# Substitutions in a minibinder against a LytTR-type domain-containing protein

The binder covers an exposed strand of its target, a neighboring patch rich in phenylalanine, and a rim of polar and charged residues. The target is an HTH LytTR-type domain-containing protein from Eubacteriales, possibly a single domain of it.

Target sequence: MKICIPIKDEKSFQVCNDINNTPNIMIFDTNTKNFYVKNTSEMNLGRIVDYLLDNNIKRLISNVSIIHHHKYIACRDIIIYKPNISVDAFSNINLFSANRLVIDQKKH

Starting minibinder, 93 residues: SERDRILAAVEEIARDARARGHAAAPRFLEITPRRLTAFLEGLGGPIRVFVGGKELDDPNRHIYYVMAERNGRQYLFRVEITPDSLTVRPVPN

Co-folded model of the target and the binder:
Amino acid sequence: MKICIPIKDEKSFQVCNDINNTPNIMIFDTNTKNFYVKNTSEMNLGRIVDYLLDNNIKRLISNVSIIHHHKYIACRDIIIYKPNISVDAFSNINLFSANRLVIDQKKH
Amino acid sequence: SERDRILAAVEEIARDARARGHAAAPRFLEITPRRLTAFLEGLGGPIRVFVGGKELDDPNRHIYYVMAERNGRQYLFRVEITPDSLTVRPVPN
Repeated sequence: MKICIPIKDEKSFQVCNDINNTPNIMIFDTNTKNFYVKNTSEMNLGRIVDYLLDNNIKRLISNVSIIHHHKYIACRDIIIYKPNISVDAFSNINLFSANRLVIDQKKH
Repeated sequence: SERDRILAAVEEIARDARARGHAAAPRFLEITPRRLTAFLEGLGGPIRVFVGGKELDDPNRHIYYVMAERNGRQYLFRVEITPDSLTVRPVPN
């Protein structure tokens, strides 16, 4: 399965807190253990979500602080997992694989 | 150090991949995790390896990232391959 993680850059792979306005995303494939980094600095939330849907990416590790952004994403069948922002993207992948990340079930 | 040994292994495997014409993403991403994992497990036991790429507009320049993790320690390297050069360095340095 494919997982999206917003990241600052490839210098540290630090996780961004919110997918909105993220400069980059990491797409990780749990089957191949491969990933790629996409520059999203010129993409608004709607374009990022369209990209995820077009590429059949239904899992997102991100905080989504604005409630109508969360509703927008969740209504498109993208499951939102709360990240640990104190560790990098690879550590968050490990936490996800161990079922240690909590699903963000914000009420709308 | 373990970091230096892993760096040397990444460099050797990447250099061999370029020599065999496997510098491009499909083949590099297919074979490099297995070869690096096998080599490093032989030296120190189970290891986790992730390999990823960055899409570029230049078809002759390839950038890869290699993450190796053992005993809770993470080692991250950037690999850059062109027809004329190959560099491997720690990330962050």

Every structure and binding effect described here comes from computational prediction, not from an experiment.

At the start, the binder's first strand pairs with the backbone of target Phe35 and Val37. Each variant is compared with the template, meaning the best design so far.

## Arg48Gln

Given Arg48Gln, the variant is expected to surpass the starting design in binding the target. On the binder's first strand, arginine both lies against target Asn94 and hydrogen-bonds to it, while glutamine keeps only the bond. A shorter, neutral amide may satisfy this partner at less cost in flexibility. The variant becomes the template.

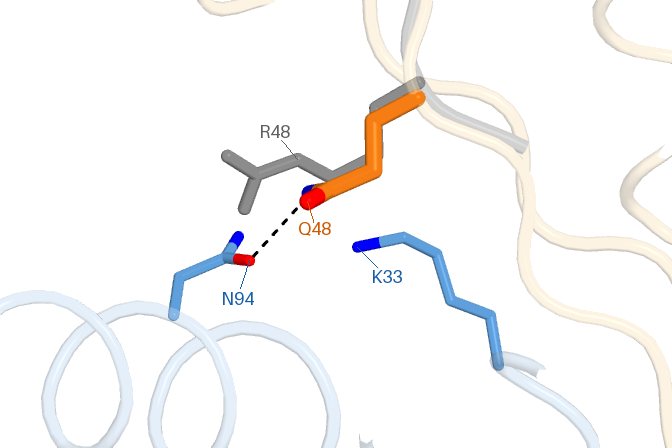
Arg48Gln, with the old side chain in gray, the new one in orange, and target Lys33 and Asn94 in blue. Only one of the repeated predictions is pictured each time, with dashes for its possible hydrogen bonds; some don't hold up in repeat predictions, and the text doesn't count them.

## Arg27Tyr/Met67Phe

The predicted effect of Arg27Tyr/Met67Phe on binding is neutral. Position 27, on the binder's second helix, makes no lasting target contact with either side chain. On the second strand, Phe67 rests against target Phe90 as methionine does. Binder Gln48 switches from target Asn94 to Lys33, and the paired strands gain backbone bonds, without net benefit. The template stays.

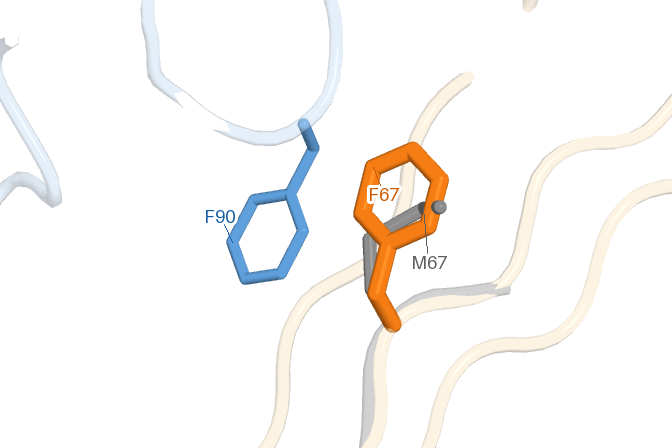
Met67Phe beside target Phe90.

## Leu76Phe

According to the structural model, Leu76Phe greatly decreases binding. Leucine, on the binder's third strand, touches both target Phe13 and Phe90, whereas phenylalanine keeps only Phe90. The rigid ring probably fits between them less well than a branched aliphatic chain, so leucine stays.

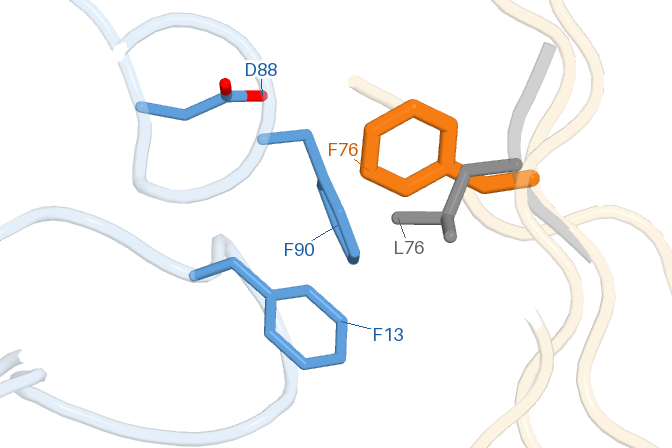
Leu76Phe with target Phe13, Asp88 and Phe90.

## Phe50Met

If the binder carries Phe50Met, it is predicted to bind about as strongly. From the first strand, methionine still reaches target Phe28, Phe35, Phe90 and Ile93, giving up only Lys33. This hydrophobic cluster appears to need nonpolar bulk more than a ring as such. The template keeps phenylalanine.

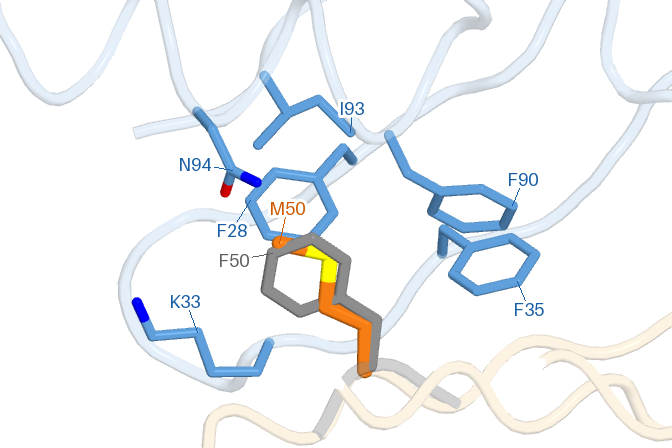
Phe50Met among target Phe28, Lys33, Phe35, Phe90 and Ile93.

## Gly52Glu

Computed affinity following Gly52Glu turns out far lower. The first-strand glycine only grazes target Phe35, but with glutamate the binder has no reliable placement on the target. There may be no room for a charged side chain here, though no dependable structure confirms it. Glycine stays.

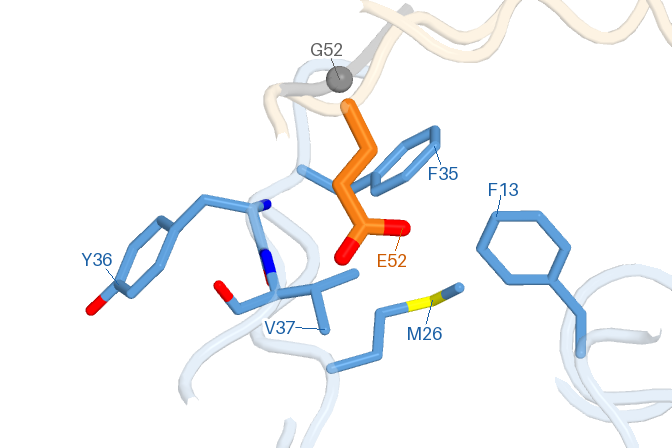
Gly52Glu laid onto the template's pose, near target Phe13, Met26, Phe35 and Val37.

## Val91Leu

In a word, the prediction for Val91Leu is better. In the template, this binder loop residue only brushes target Lys11, and the longer leucine settles against it, plausibly along the lysine's hydrocarbon stem. Binder Glu55 gains a backbone bond to target Val37, and binder Gln74 a hydrogen bond to target Asp88, while some contacts lapse, including binder Leu76 with target Phe13. Leu91 joins Gln48 in the template.

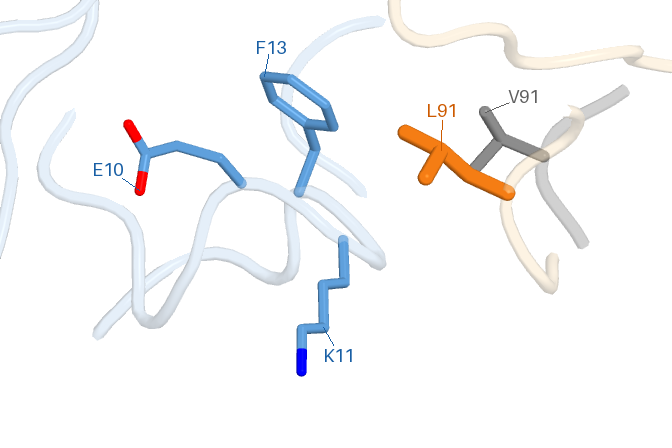
Val91Leu near target Glu10, Lys11 and Phe13.

## Met67Lys

Given Met67Lys, the variant is expected to fall far short of the template in binding. Lysine still lies against target Phe90 and adds a salt bridge to target Asp88. However, binder Phe50, Gln74 and Leu91 lose target Ile93, Asp88 and Lys11, respectively. A charge beside the aromatic patch seems to cost more than the bridge repays, and methionine stays.

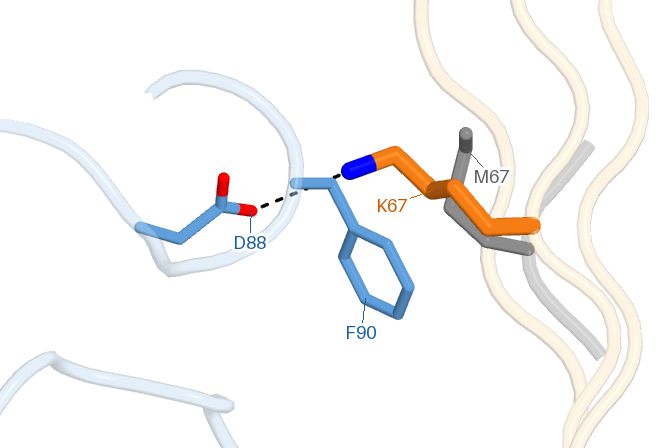
Met67Lys with target Asp88 and Phe90.

## Gly53Glu

For Gly53Glu, the modelled effect on binding is unfavorable. This first-strand position keeps its backbone bonds to target Phe35 and Val37. Binder Pro33 comes against target Lys33 and Asn34, while binder Leu29 loses its bond to that asparagine and binder Leu91 leaves target Lys11. The second helix may sit less comfortably in this sequence context. The template is unchanged.

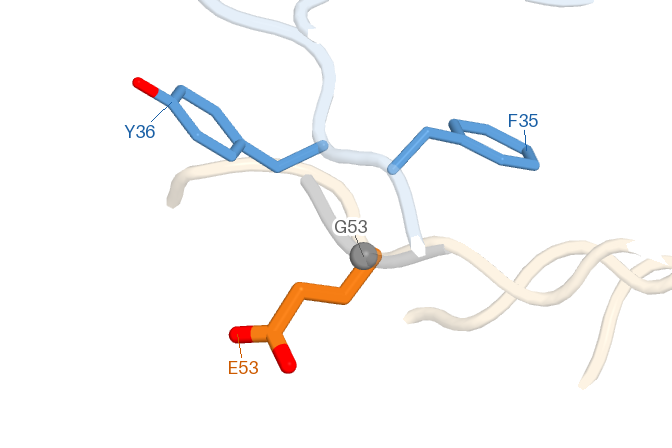
Gly53Glu beside target Phe35 and Tyr36.

## Asn93Glu

According to the model, Asn93Glu leaves binding essentially unaffected. The binder's last residue has no stable partner in either form, which probably explains the tolerance. Added packing of binder Glu55 on target Tyr36 and binder Leu76 on target Phe13 brings no clear gain, and the substitution is not kept.

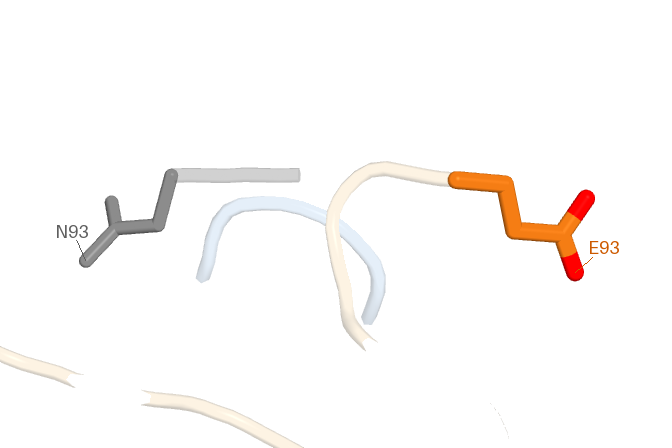
Asn93Glu, with the old binder laid onto the new pose and no target residue near enough to draw.

## Gly53Tyr/Leu91Phe

With Gly53Tyr/Leu91Phe, the binder is predicted to bind less strongly. Binder Tyr53 meets target Tyr36 and binder Phe91 reaches target Phe13 as well as Lys11. Yet binder positions 53 and 55 lose their backbone bonds to target Val37, and Glu55 loses its salt bridge to target Lys38. The added packing may come at the expense of strand pairing, though neither substitution is tested alone. Both are dropped.

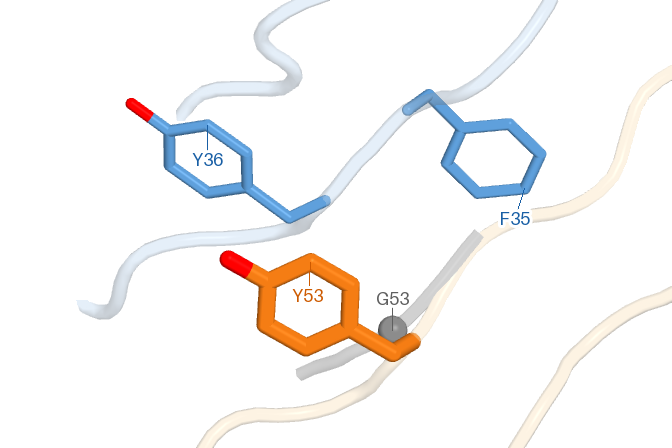
Gly53Tyr beside target Phe35 and Tyr36.

## Leu91Asp

Predicted affinity after Leu91Asp is much lower. Aspartate hardly reaches target Lys11 and forms no salt bridge despite its opposite charge, while binder Glu55 loses its backbone bond to target Val37. A short, charged group is apparently a poor replacement for nonpolar surface here, so leucine stays.

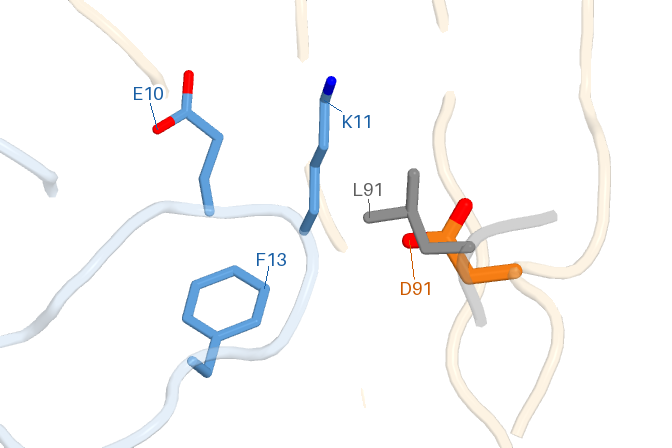
Leu91Asp near target Glu10, Lys11 and Phe13.

## Lys54Ser/Tyr65Arg

Summed up briefly, the forecast for Lys54Ser/Tyr65Arg is far worse. On the binder's first strand, serine gives up lysine's salt bridge to target Glu10. On the second, tyrosine hydrogen-bonds to that glutamate and lies against it and target Phe13 and Phe35, but arginine retains only Phe13. Binder Gly53 also loses its bond to target Val37. Either substitution could be responsible, and neither is kept.

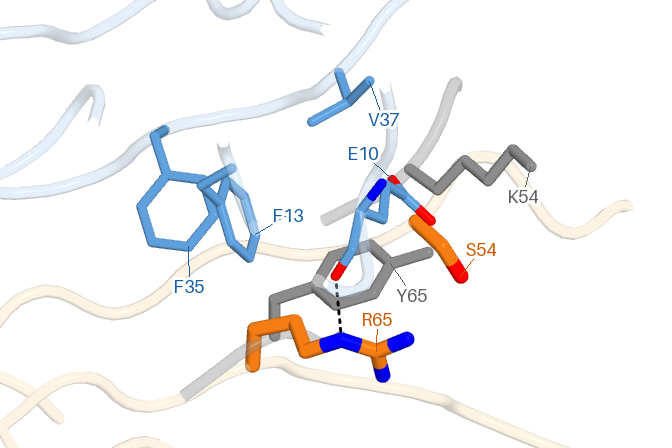
Lys54Ser/Tyr65Arg with target Glu10, Phe13, Phe35 and Val37.

## Gln74Arg

Given Gln74Arg, the variant is expected to roughly equal the template in binding. On the binder's third strand, a hydrogen bond to target Asp88 becomes a salt bridge, joined by a bond to target Ser91, while binder Leu91 leaves target Lys11. Polar contacts at the rim compete with water and may add little. Glutamine stays.

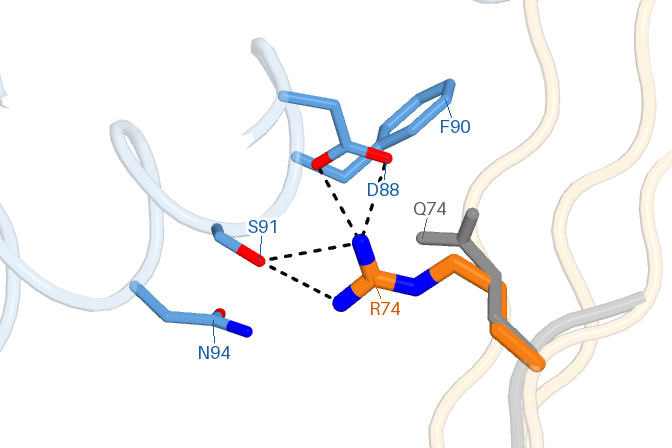
Gln74Arg with target Asp88, Phe90, Ser91 and Asn94.

## Tyr65Arg/Leu91Ile

The computed effect of Tyr65Arg/Leu91Ile on binding is strongly unfavorable. Binder Arg65 forms a salt bridge with target Glu10 but abandons target Phe13 and Phe35. Binder Ile91 scarcely meets target Lys11, and backbone pairing with target Val37 is lost. Both Arg65 variants fare badly, which suggests that the tyrosine ring matters, although neither isolates it. The template stays.

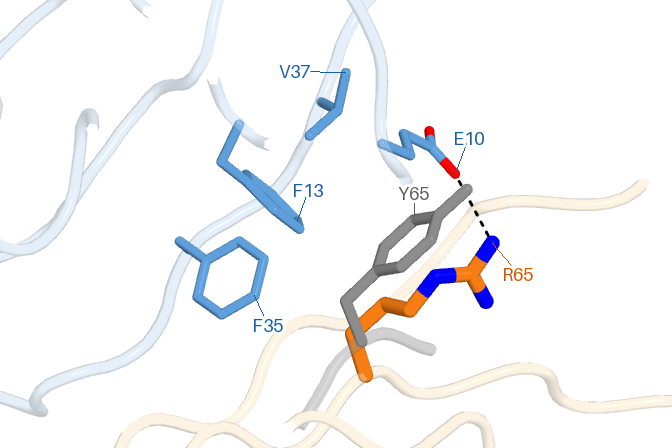
Tyr65Arg with target Glu10, Phe13, Phe35 and Val37.

## Val51Asn/Gln74Met

According to the model, Val51Asn/Gln74Met sharply decreases binding. In the template, binder Val51 pairs with the backbone of target Phe35, and binder Gln74 bonds to target Asp88. The variant cannot be placed with confidence, so its contacts offer no explanation. Asparagine favors strands less than valine does, and methionine lacks glutamine's hydrogen-bond donor, so either might contribute. Both are dropped.

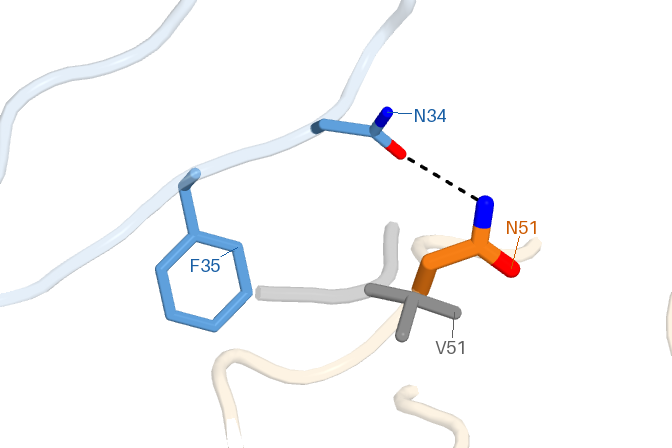
Val51Asn beside target Asn34 and Phe35.

## Met67Tyr/Leu91Glu

If the binder carries Met67Tyr/Leu91Glu, it is expected to bind less strongly. Binder Tyr67 keeps target Phe90 and adds a hydrogen bond to target Asn94. Binder Glu91 only skims target Lys11, and binder Glu55 loses target Val37 and Lys38. The resemblance to Leu91Asp hints that the acidic residue is at fault, but the pair cannot settle this. Neither is carried forward.

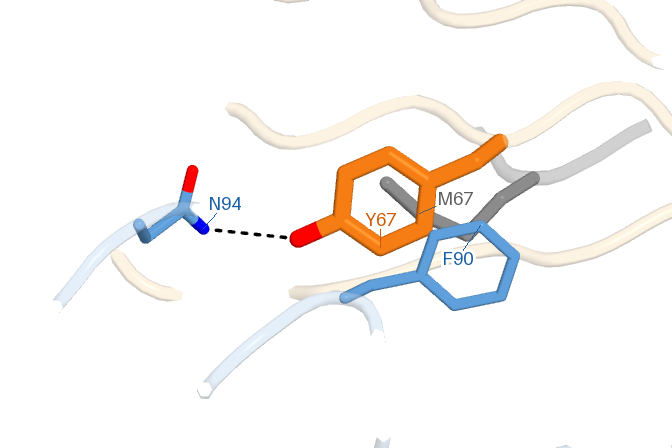
Met67Tyr with target Phe90 and Asn94.

## Pro33Gln/Gly53Glu

Modelled affinity following Pro33Gln/Gly53Glu turns out higher. On the binder's second helix, proline barely reaches target Asn34, whereas glutamine hydrogen-bonds to it. Binder Glu53 keeps its backbone pairing and now leans on target Tyr36, and binder Leu76 regains target Phe13. As with Gly53Glu alone, binder Leu29 loses its bond to target Asn34 and binder Leu91 its packing on target Lys11.

Since Gly53Glu alone is unfavorable on the same template, Pro33Gln makes the difference, perhaps by replacing the lost bond to that asparagine. Whether it needs Glu53 is untested. Both enter the template.

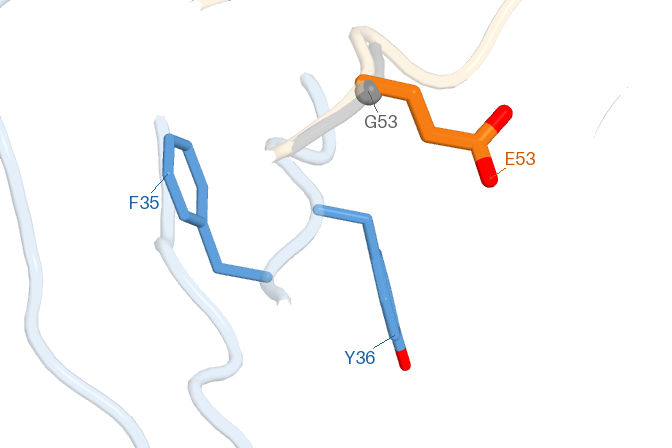
Gly53Glu in the paired variant, beside target Phe35 and Tyr36.

## Pro92Ala

In a word, the prediction for Pro92Ala is neutral. Either residue in the binder's terminal loop makes only glancing contact with target Lys11, so proline's rigidity seems unimportant here. The template keeps proline.

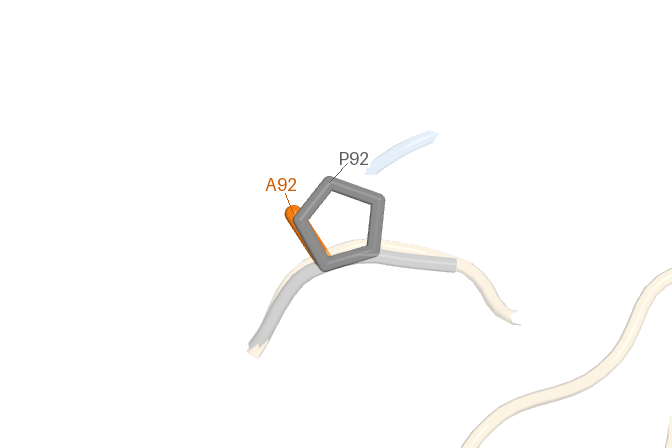
Pro92Ala, with no target residue near enough to draw.

## Glu69Ala

Given Glu69Ala, the variant is expected to bind about as well as the template. This second-strand glutamate is only marginally in touch with target Asn94, and alanine has no steady partner, so there is probably little to lose. Glutamate stays.

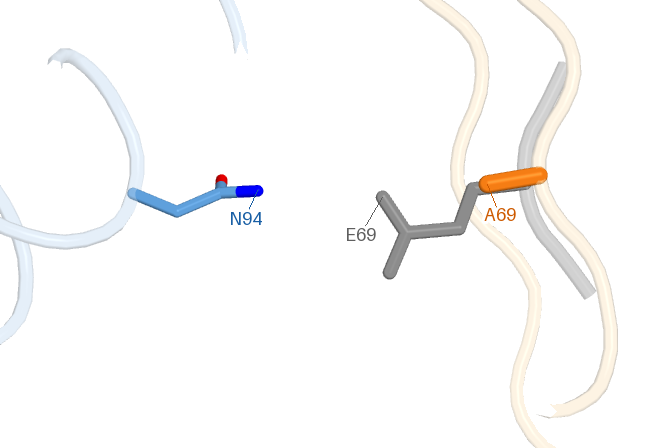
Glu69Ala near target Asn94.

## Arg48Gln/Val91Leu/Pro33Gln/Gly53Glu

The best design overall carries these four substitutions. It is predicted to bind far better than the start, and its interface is modelled with confidence.

Final sequence: SERDRILAAVEEIARDARARGHAAAPRFLEITQRRLTAFLEGLGGPIQVFVGEKELDDPNRHIYYVMAERNGRQYLFRVEITPDSLTVRPLPN

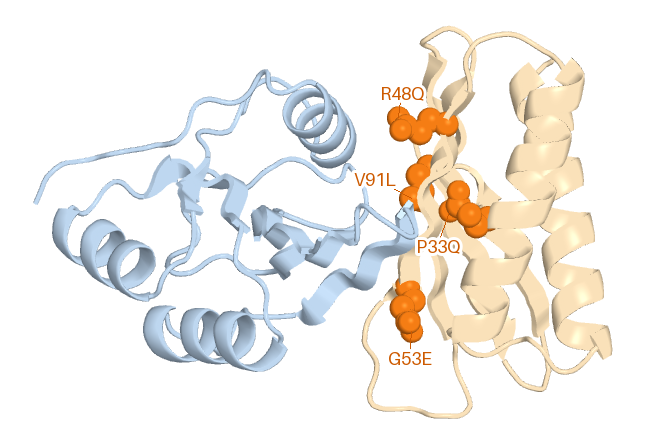
The final complex, with the target in pale blue, the binder in pale orange and the side chains that differ from the start as orange spheres.

## What this target wants from a binder

The predictions favor a binder that extends the target's sheet, with the backbone of binder residues 51, 53 and 55 pairing along target Lys33, Phe35 and Val37. Beside it, they favor a nonpolar face over the target's phenylalanines: phenylalanine or methionine at binder position 50, tyrosine at 65, methionine or perhaps phenylalanine at 67, and leucine at 76.

At the rim, the favored design uses binder Gln48 and Gln33 to hydrogen-bond with target Asn94 and Asn34, and keeps salt bridges from binder Lys54 and Glu55 to target Glu10 and Lys38. Leucine is preferred at binder position 91, although its packing on target Lys11 does not persist in the final complex. Binder positions 69, 74, 92 and 93 tolerate the single substitutions tried.

The predictions disfavor glutamate at binder position 52, lysine at 67, phenylalanine at 76, aspartate at 91, and glutamate at 53 without Gln33. Arginine at 65 and asparagine at 51 are suspect on the evidence of paired substitutions only. An added salt bridge or ring is not expected to make up for disturbed strand pairing or poorer cover of the aromatic patch.